Vsr is a DNA mismatch endonuclease, an enzyme that nicks DNA to start the repair of T:G mismatches. Our target comes from Actinomycetes, and the sequence here may cover just one domain of the protein.

Target sequence: MSARMSRQHRRDTSPELALRRALHRRGLRYRVDATLPGIPRRRADVLFPRARLVVFVDGCFWHACPLHATQPAANGEWWRAKLEANVARDRDTDARLTASGWRVLRFWEHADMEAAAGAVETAWLAGRE

The site on Vsr mixes three kinds of chemistry: basic residues (Arg41, Arg43, Lys82), acidic ones (Glu16, Asp33, Asp45, Glu109) and aromatic rings (Phe61, Trp62, Trp78, Trp79). A 63-residue minibinder meets this surface with two helices.

Starting binder: SETEKQIRLSKEDFREARSDHRDFKAMVREEGGSEEQLRLGRRSFRRKMRWARAILRDLLAQL

This is the structural model for those sequences.
């Protein structure tokens, strides 16, 4: 399949998929893009209901990644407010999930997804105890 | 109903993400931004729209 065809049929660079494939290789069973427990219109990238574990893969653009964050010059205040709202929403989501007895792991989209899967597996095993 | 309210809000989420993507592209082009900025933004906005659509699908199934 041509490079152009591959981009048309699959998302080019899918960090979420890389994480899910690494989790699958480790034998973990998860739900994809699940609605968060008790939080309408918010979704997890990966959810483990039995282990009460929620996993997010954060895009560097919208989540203020310290390595890749972009600060637009011309409309900086407007876009800064958008980015800050996303960070605040993440913090609110984490706090609400933690208060409800869930553990939350967040990984940047640039993370080593094999290492991230290892961290997820460790948390998953601890939640089953 | 609460389900109907969440359906309306999900449609608004989708429209907002689409409008924000359009405004983002215009901003990057106006400032002479890079193809990398456009690529990262496109991925993020498409994800937002995909999630809003999935939420809408799930809510409609409840009716």
């Amino acid at each position: 399949m041509s490079a152009r065809m591959s981009r048309q049929h699959r998302r080019d660079t899918s960090p979420e998929l890389a994480l899910r494939r690494a989790l699958h290789r480790r034998g973990l069973r998860y739900r994809v893009d699940a609605t968060l427990p008790g939080i309408p219109r918010r979704r997890a990238d990966v959810l483990f209901p039995r282990a009460r574990l929620v996993v997010f893969v954060d895009g560097c653009f919208w989540h203020a990644c310290p390595l890749h964050a972009t600060q637009p010059a011309a409309n900086g205040e407007w876009w800064r407010a958008k980015l800050e709202a996303n960070v605040a929403r993440d913090r609110d989501t984490d706090a609400r999930l933690t208060a409800s007895g869930w553990r939350v792991l967040r990984f940047w989209e640039h993370a080593d997804m094999e290492a991230a899967a290892g961290a997820v597996e460790t948390a998953w095993l601890a939640g089953r105890e | 109903s609460e389900t109907e309210k969440q359906i309306r809000l999900s449609k608004e989420d989708f429209r907002e993400a689409r409008s924000d993507h359009r405004d983002f592209k215009a901003m990057v082009r106006e400032e002479g931004g890079s193809e990398e900025q456009l690529r990262l933004g496109r991925r993020s906005f498409r994800r937002k729209m995909r999630w809003a659509r999935a939420i809408l699908r799930d809510l409609l199934a409840q009716l």

Every binding outcome below is a prediction, drawn from computed structures of the complex rather than from measurements. Each variant is built on the best design so far, which we call the parent sequence.

Q: Does the S44Q variant retain, exceed or fall short of the starting binder's predicted binding?

A: It retains it. Binder Ser44, on helix 2, rests against target Trp62, and glutamine does much the same. The longer side chain appears to add little, so serine stays.

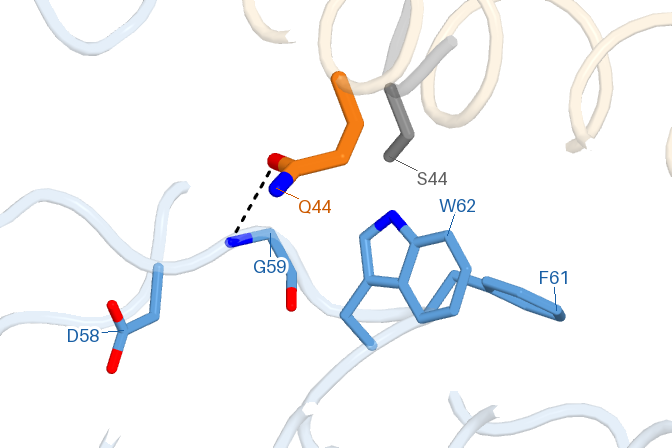
S44Q is shown with the old side chain in gray, the new one in orange, and target Asp58, Gly59, Phe61 and Trp62 in blue. Each close-up shows one of several predicted models, with close polar atoms joined by dashes; the discussion ignores those that don't recur across predictions.

Q: Does the A54L variant gain or lose affinity for the target?

A: It gains predicted affinity. Binder Ala54, on helix 2, only grazes target Arg43, whereas leucine packs against both Arg43 and Asp33. Nearby, binder Trp51 adds packing with target Asp33 and Phe56, although binder Arg47 gives up its salt bridge to target Glu16. Leucine probably fills space that a methyl group leaves open, taking advantage of the nonpolar stems that even charged residues have. A54L joins the parent sequence.

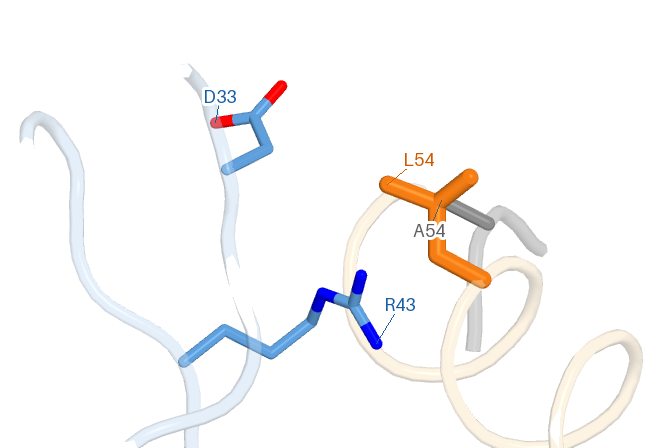
A54L is shown beside target Asp33 and Arg43.

Q: What is the net effect on binding when the parent sequence takes on D23K/L40N?

A: A net gain in modeled binding. On binder helix 1, Asp23 hardly reaches target Trp78, while lysine lies against both Trp78 and Trp79. A long, positively charged side chain generally suits electron-rich aromatic rings better than a short acid does. On helix 2, Leu40 skims target Phe61 and Glu109, and asparagine settles against Glu109, a polar residue beside a charged one. Either substitution could be responsible, and both are carried forward.

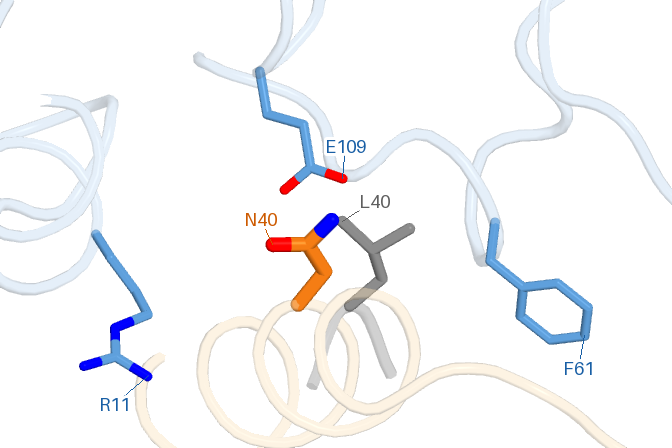
L40N is shown with target Arg11, Phe61 and Glu109.

Q: On this new parent sequence, does S44Q match, exceed or fall short of the existing binding?

A: It roughly matches it in the prediction. Here binder Ser44 has only a glancing contact with target Gly59 and Trp62. Glutamine presses against Gly59 and hydrogen bonds to the Trp62 backbone, but binder Arg43 loses its salt bridge to target Glu109. The changes may cancel, and serine stays again.

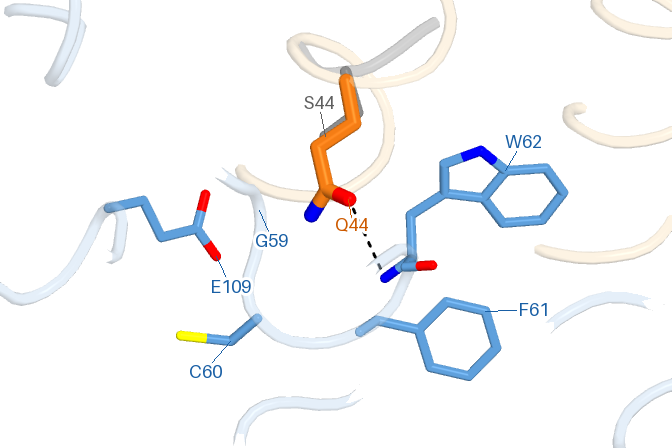
S44Q is shown among target Gly59, Cys60, Phe61, Trp62 and Glu109.

Q: Is affinity gained or lost in the R50N variant?

A: Predicted affinity is lost. Binder Arg50, on helix 2, forms salt bridges with target Glu16 and Asp33. Asparagine is shorter and neutral, and it scarcely meets Asp33. Binder Arg47 picks up the bridge to target Glu16, but that apparently does not make up the difference. The parent sequence keeps Arg50.

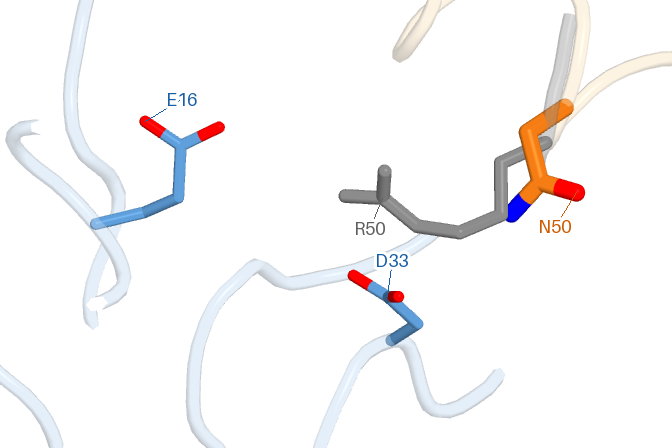
R50N is shown with target Glu16 and Asp33.

Q: What is the net effect of R50Y at the same position?

A: A net loss in computed binding. Tyrosine also forfeits both salt bridges and only brushes target Asp33. Since a small neutral residue and a large one both fall behind, arginine's positive charge and flexible reach seem to matter more here than bulk. The substitution is dropped.

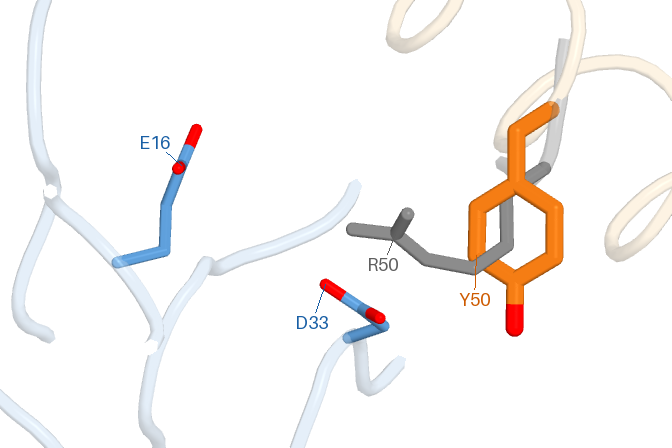
R50Y is shown with target Glu16 and Asp33.

Q: Does the I55D variant retain, exceed or fall short of the binding of the parent sequence?

A: It is predicted to exceed it. Binder Ile55, on helix 2, is a hydrophobic residue lying against two positive charges, target Arg41 and Arg43. Aspartate keeps the contact with the first and forms a salt bridge with the second. That better match of charges is the likely source of the gain, and I55D enters the parent sequence.

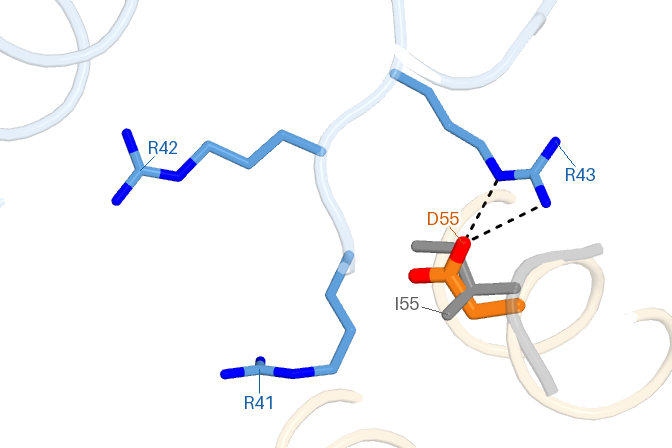
I55D is shown beside target Arg41, Arg42 and Arg43.

Q: Does the E30K variant gain or lose affinity?

A: Neither; predicted affinity is about the same. Binder Glu30, on helix 1, has no lasting contact with the target, and lysine finds none either. With no partner nearby, even a charge reversal seems to matter little. The parent sequence stands.

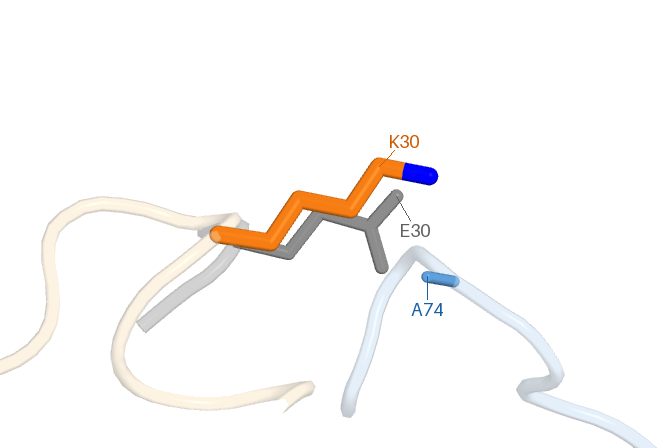
E30K is shown with target Ala74.

Q: What happens to binding overall with R47F?

A: A large predicted loss. Binder Arg47, on helix 2, forms a salt bridge with target Asp45 and hydrogen bonds to target His63 and the Val57 backbone. Phenylalanine makes none of these bonds and sits only loosely near target Glu16, Asp33 and Asp45. A nonpolar ring in this acidic spot probably leaves several polar groups without a partner. Arg47 stays.

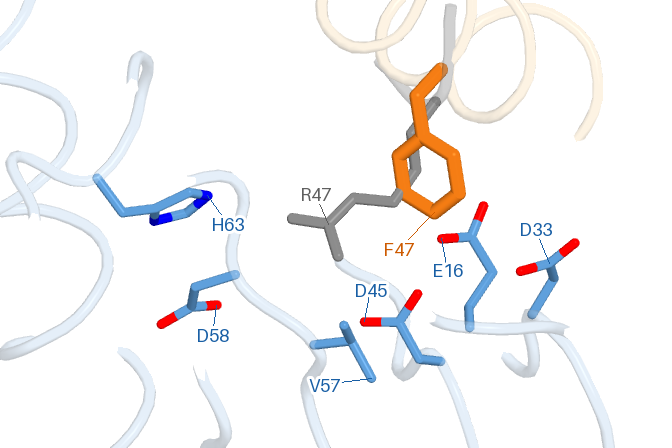
R47F is shown among target Glu16, Asp33, Asp45, Val57, Asp58 and His63.

Q: Does the E30I variant equal, surpass or trail the parent sequence?

A: It about equals it in modeled binding. Where binder Glu30 makes no consistent contact, isoleucine just grazes target Ala74. So light a touch apparently adds little, and the substitution is not kept.

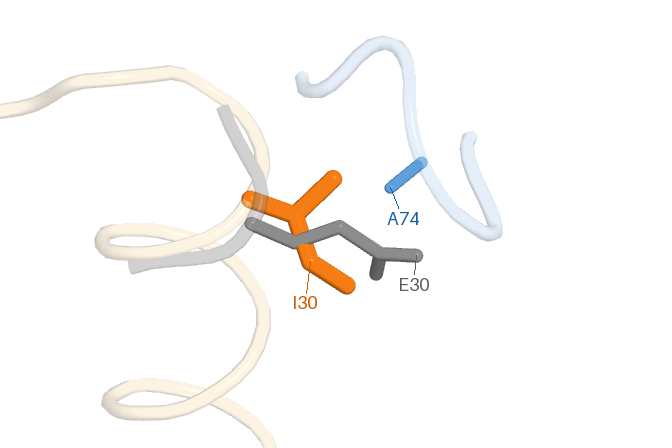
E30I is shown with target Ala74.

Q: Does affinity rise or fall in the E31R variant?

A: Neither; computed affinity holds about level. Binder Glu31, on helix 1, nestles against target Pro72 and Ala73 and hydrogen bonds to the backbone of Ala73 and Ala74. Arginine trades these contacts for a hydrogen bond to the backbone of target Gln71. This loop may accept more than one kind of polar partner. Glu31 remains.

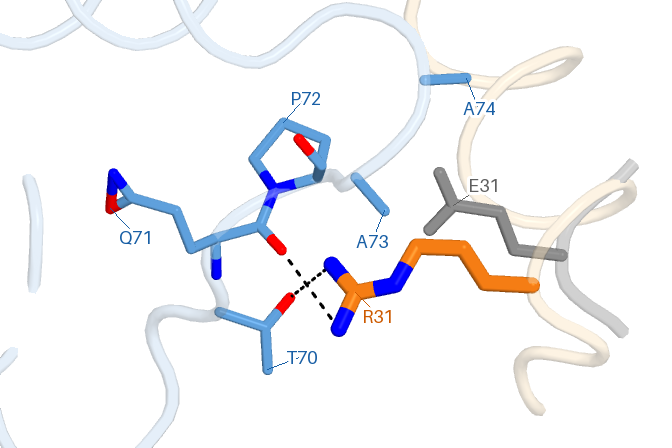
E31R is shown along target Thr70, Gln71, Pro72, Ala73 and Ala74.

Q: What is the net effect of altering the parent sequence to give D13E/D55Y?

A: A net loss in predicted binding. At binder position 13, on helix 1, glutamate preserves aspartate's salt bridge to target Arg41. At position 55, tyrosine still leans on target Arg41 but loses the bridge to target Arg43, and binder Leu9 also slips away from Arg41. The missing charge at 55 is the likelier cause, though neither substitution is tested alone. Both are dropped.

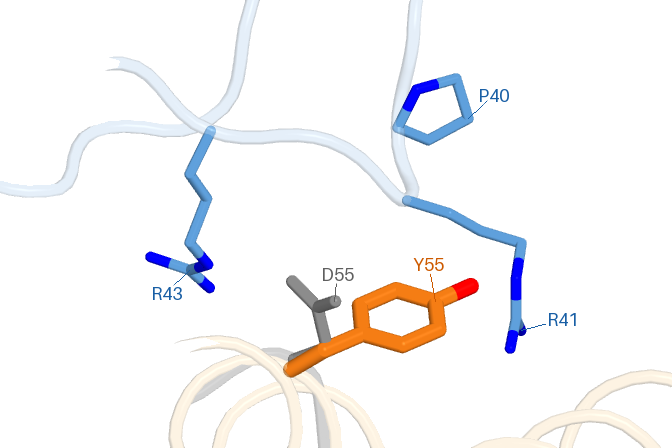
D55Y is shown with target Pro40, Arg41 and Arg43.

Q: Does the D20Q/R50N variant retain, exceed or fall short of the binding of the parent sequence?

A: It is predicted to fall short. Binder Asp20, on helix 1, pairs with target Lys82, and glutamine exchanges that salt bridge for packing against target Trp62. Asparagine at binder position 50 again removes the bridge to target Asp33. R50N alone is unfavorable on an earlier parent sequence, so it may explain this result, leaving the effect of D20Q uncertain. Neither is kept.

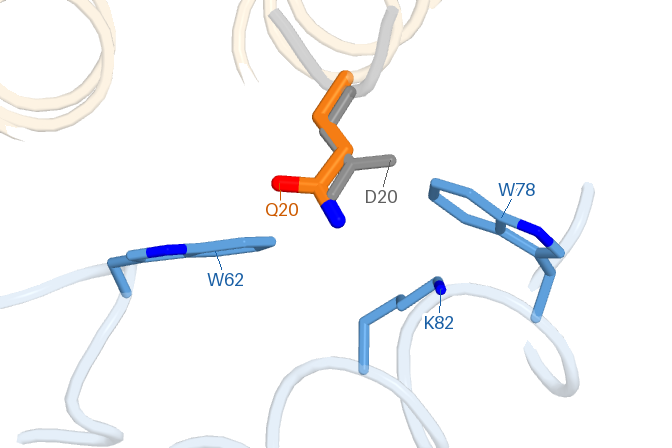
D20Q is shown with target Trp62, Trp78 and Lys82.

Q: Does the K23N variant gain or lose affinity for Vsr?

A: Neither; expected affinity is essentially unchanged. Binder Lys23 touches target Trp78 and Trp79, while asparagine reaches only Trp79. A positive charge here therefore seems dispensable, which cautions against attributing the D23K/L40N result to an attraction between lysine and the rings. Lys23 stays.

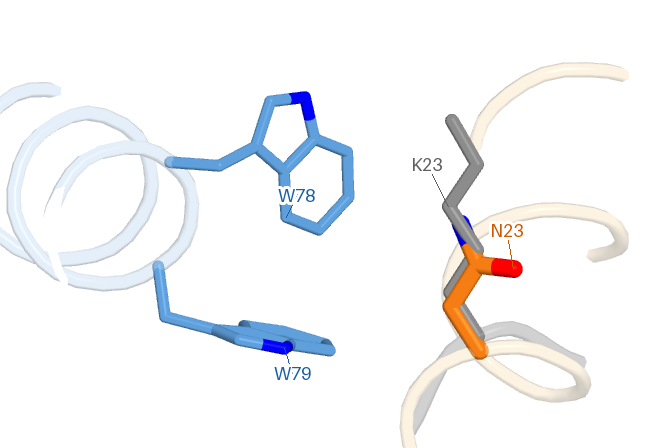
K23N is shown beside target Trp78 and Trp79.

Q: What is the net effect of E30Q on binding?

A: No net effect is predicted. Glutamine brushes target Ala74, where binder Glu30 has no settled contact. Lysine, isoleucine and glutamine all fare like glutamate, as expected for a position on the fringe of the interface. The parent sequence is unchanged.

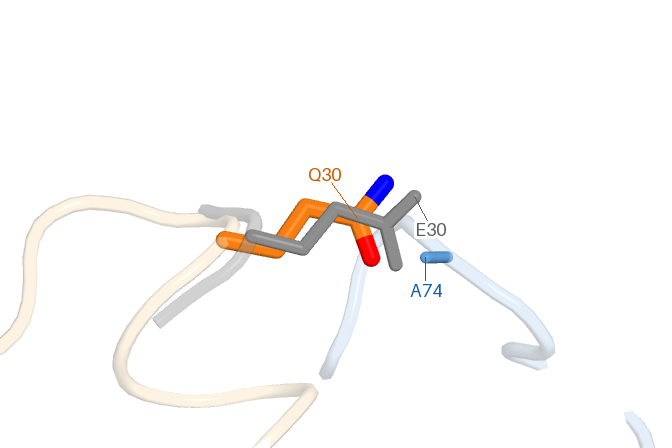
E30Q is shown with target Ala74.

Q: Does the D55R/D58E variant match, beat or trail the parent sequence?

A: It trails in predicted binding. At binder position 58, on helix 2, glutamate maintains aspartate's salt bridge to target Arg43. Arginine at 55 abandons target Arg41 and Arg43 to lie against Pro40. Hydrogen bonds also disappear between binder Gln6 and target Arg41, and between the binder's Leu54 backbone and target Arg43. Repulsion among arginines is a plausible cause, although D58E may contribute. Both aspartates stay.

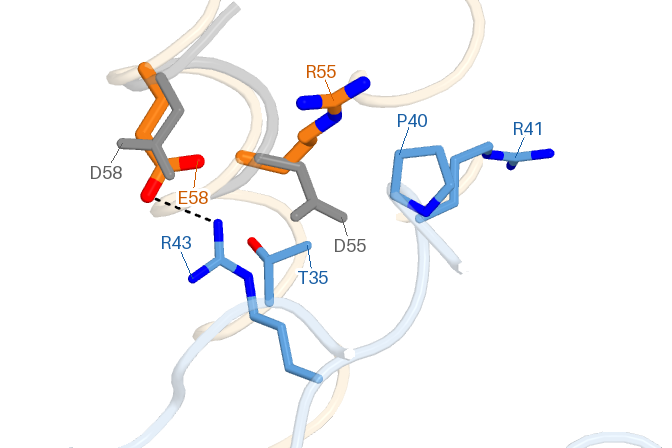
D55R/D58E is shown with target Thr35, Pro40, Arg41 and Arg43.

Q: Is affinity gained or lost with R47S?

A: Modeled affinity is lost. Binder Arg47's bonds to target Asp45, Val57 and His63 vanish, and serine makes no stable contact in their place. Polarity alone appears insufficient without arginine's length and charge. The penalty is milder than with phenylalanine, perhaps because serine puts no bulky nonpolar group among the acids. Arg47 is retained.

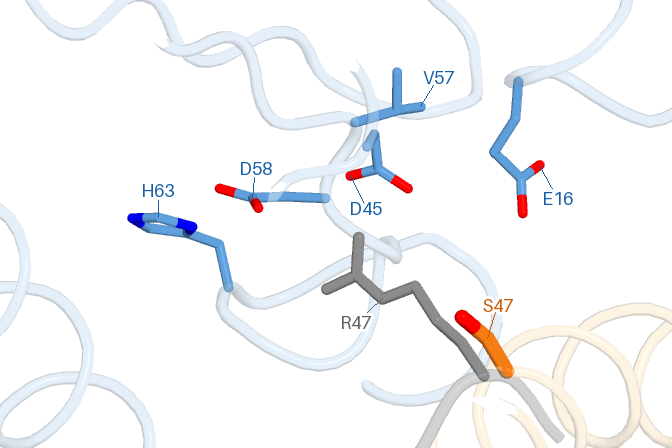
R47S is shown among target Glu16, Asp45, Val57, Asp58 and His63.

The best design overall carries D23K/L40N/A54L/I55D, and its predicted binding is far better than that of the starting binder.

Final binder: SETEKQIRLSKEDFREARSDHRKFKAMVREEGGSEEQLRNGRRSFRRKMRWARLDLRDLLAQL

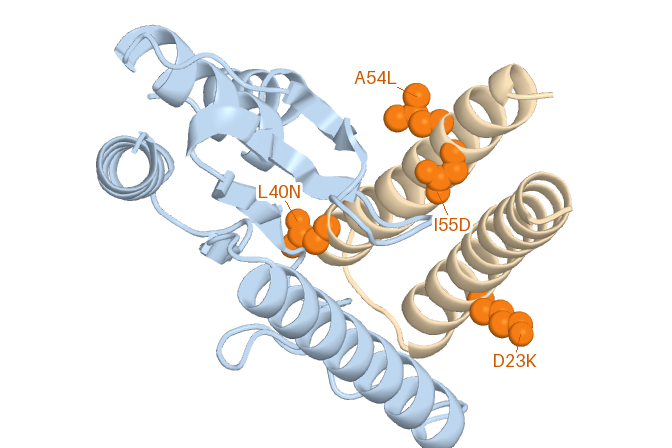
The final complex is shown with the target in pale blue, the binder in pale orange, and the side chains that differ from the start as orange spheres.

For a binder to Vsr, the predictions favor matching charges along helix 2. Arginine is preferred at binder position 47, where it engages target Asp45, His63 and the Val57 backbone, and at position 50, opposite target Asp33. Farther along, the target surface turns basic, and the favored design answers target Arg41 and Arg43 with acids at binder positions 13, 55 and 58. Of these three, only Asp55 is supported by a single substitution.

The predictions also favor leucine over alanine at binder position 54, next to the extensive packing of binder Trp51. Binder Phe24, Met27 and Phe45 cover the target's aromatic patch, though their contribution is inferred from contacts alone. Binder Lys23 and Asn40 help as a pair, with asparagine serving about as well at 23, and positions 30, 31 and 44 tolerate the alternatives tried. The changes to avoid, on these predictions, are neutral replacements for binder Arg47 or Arg50, above all a nonpolar ring at 47, and probably an aromatic or positive side chain at 55, where the target's arginines lie close by.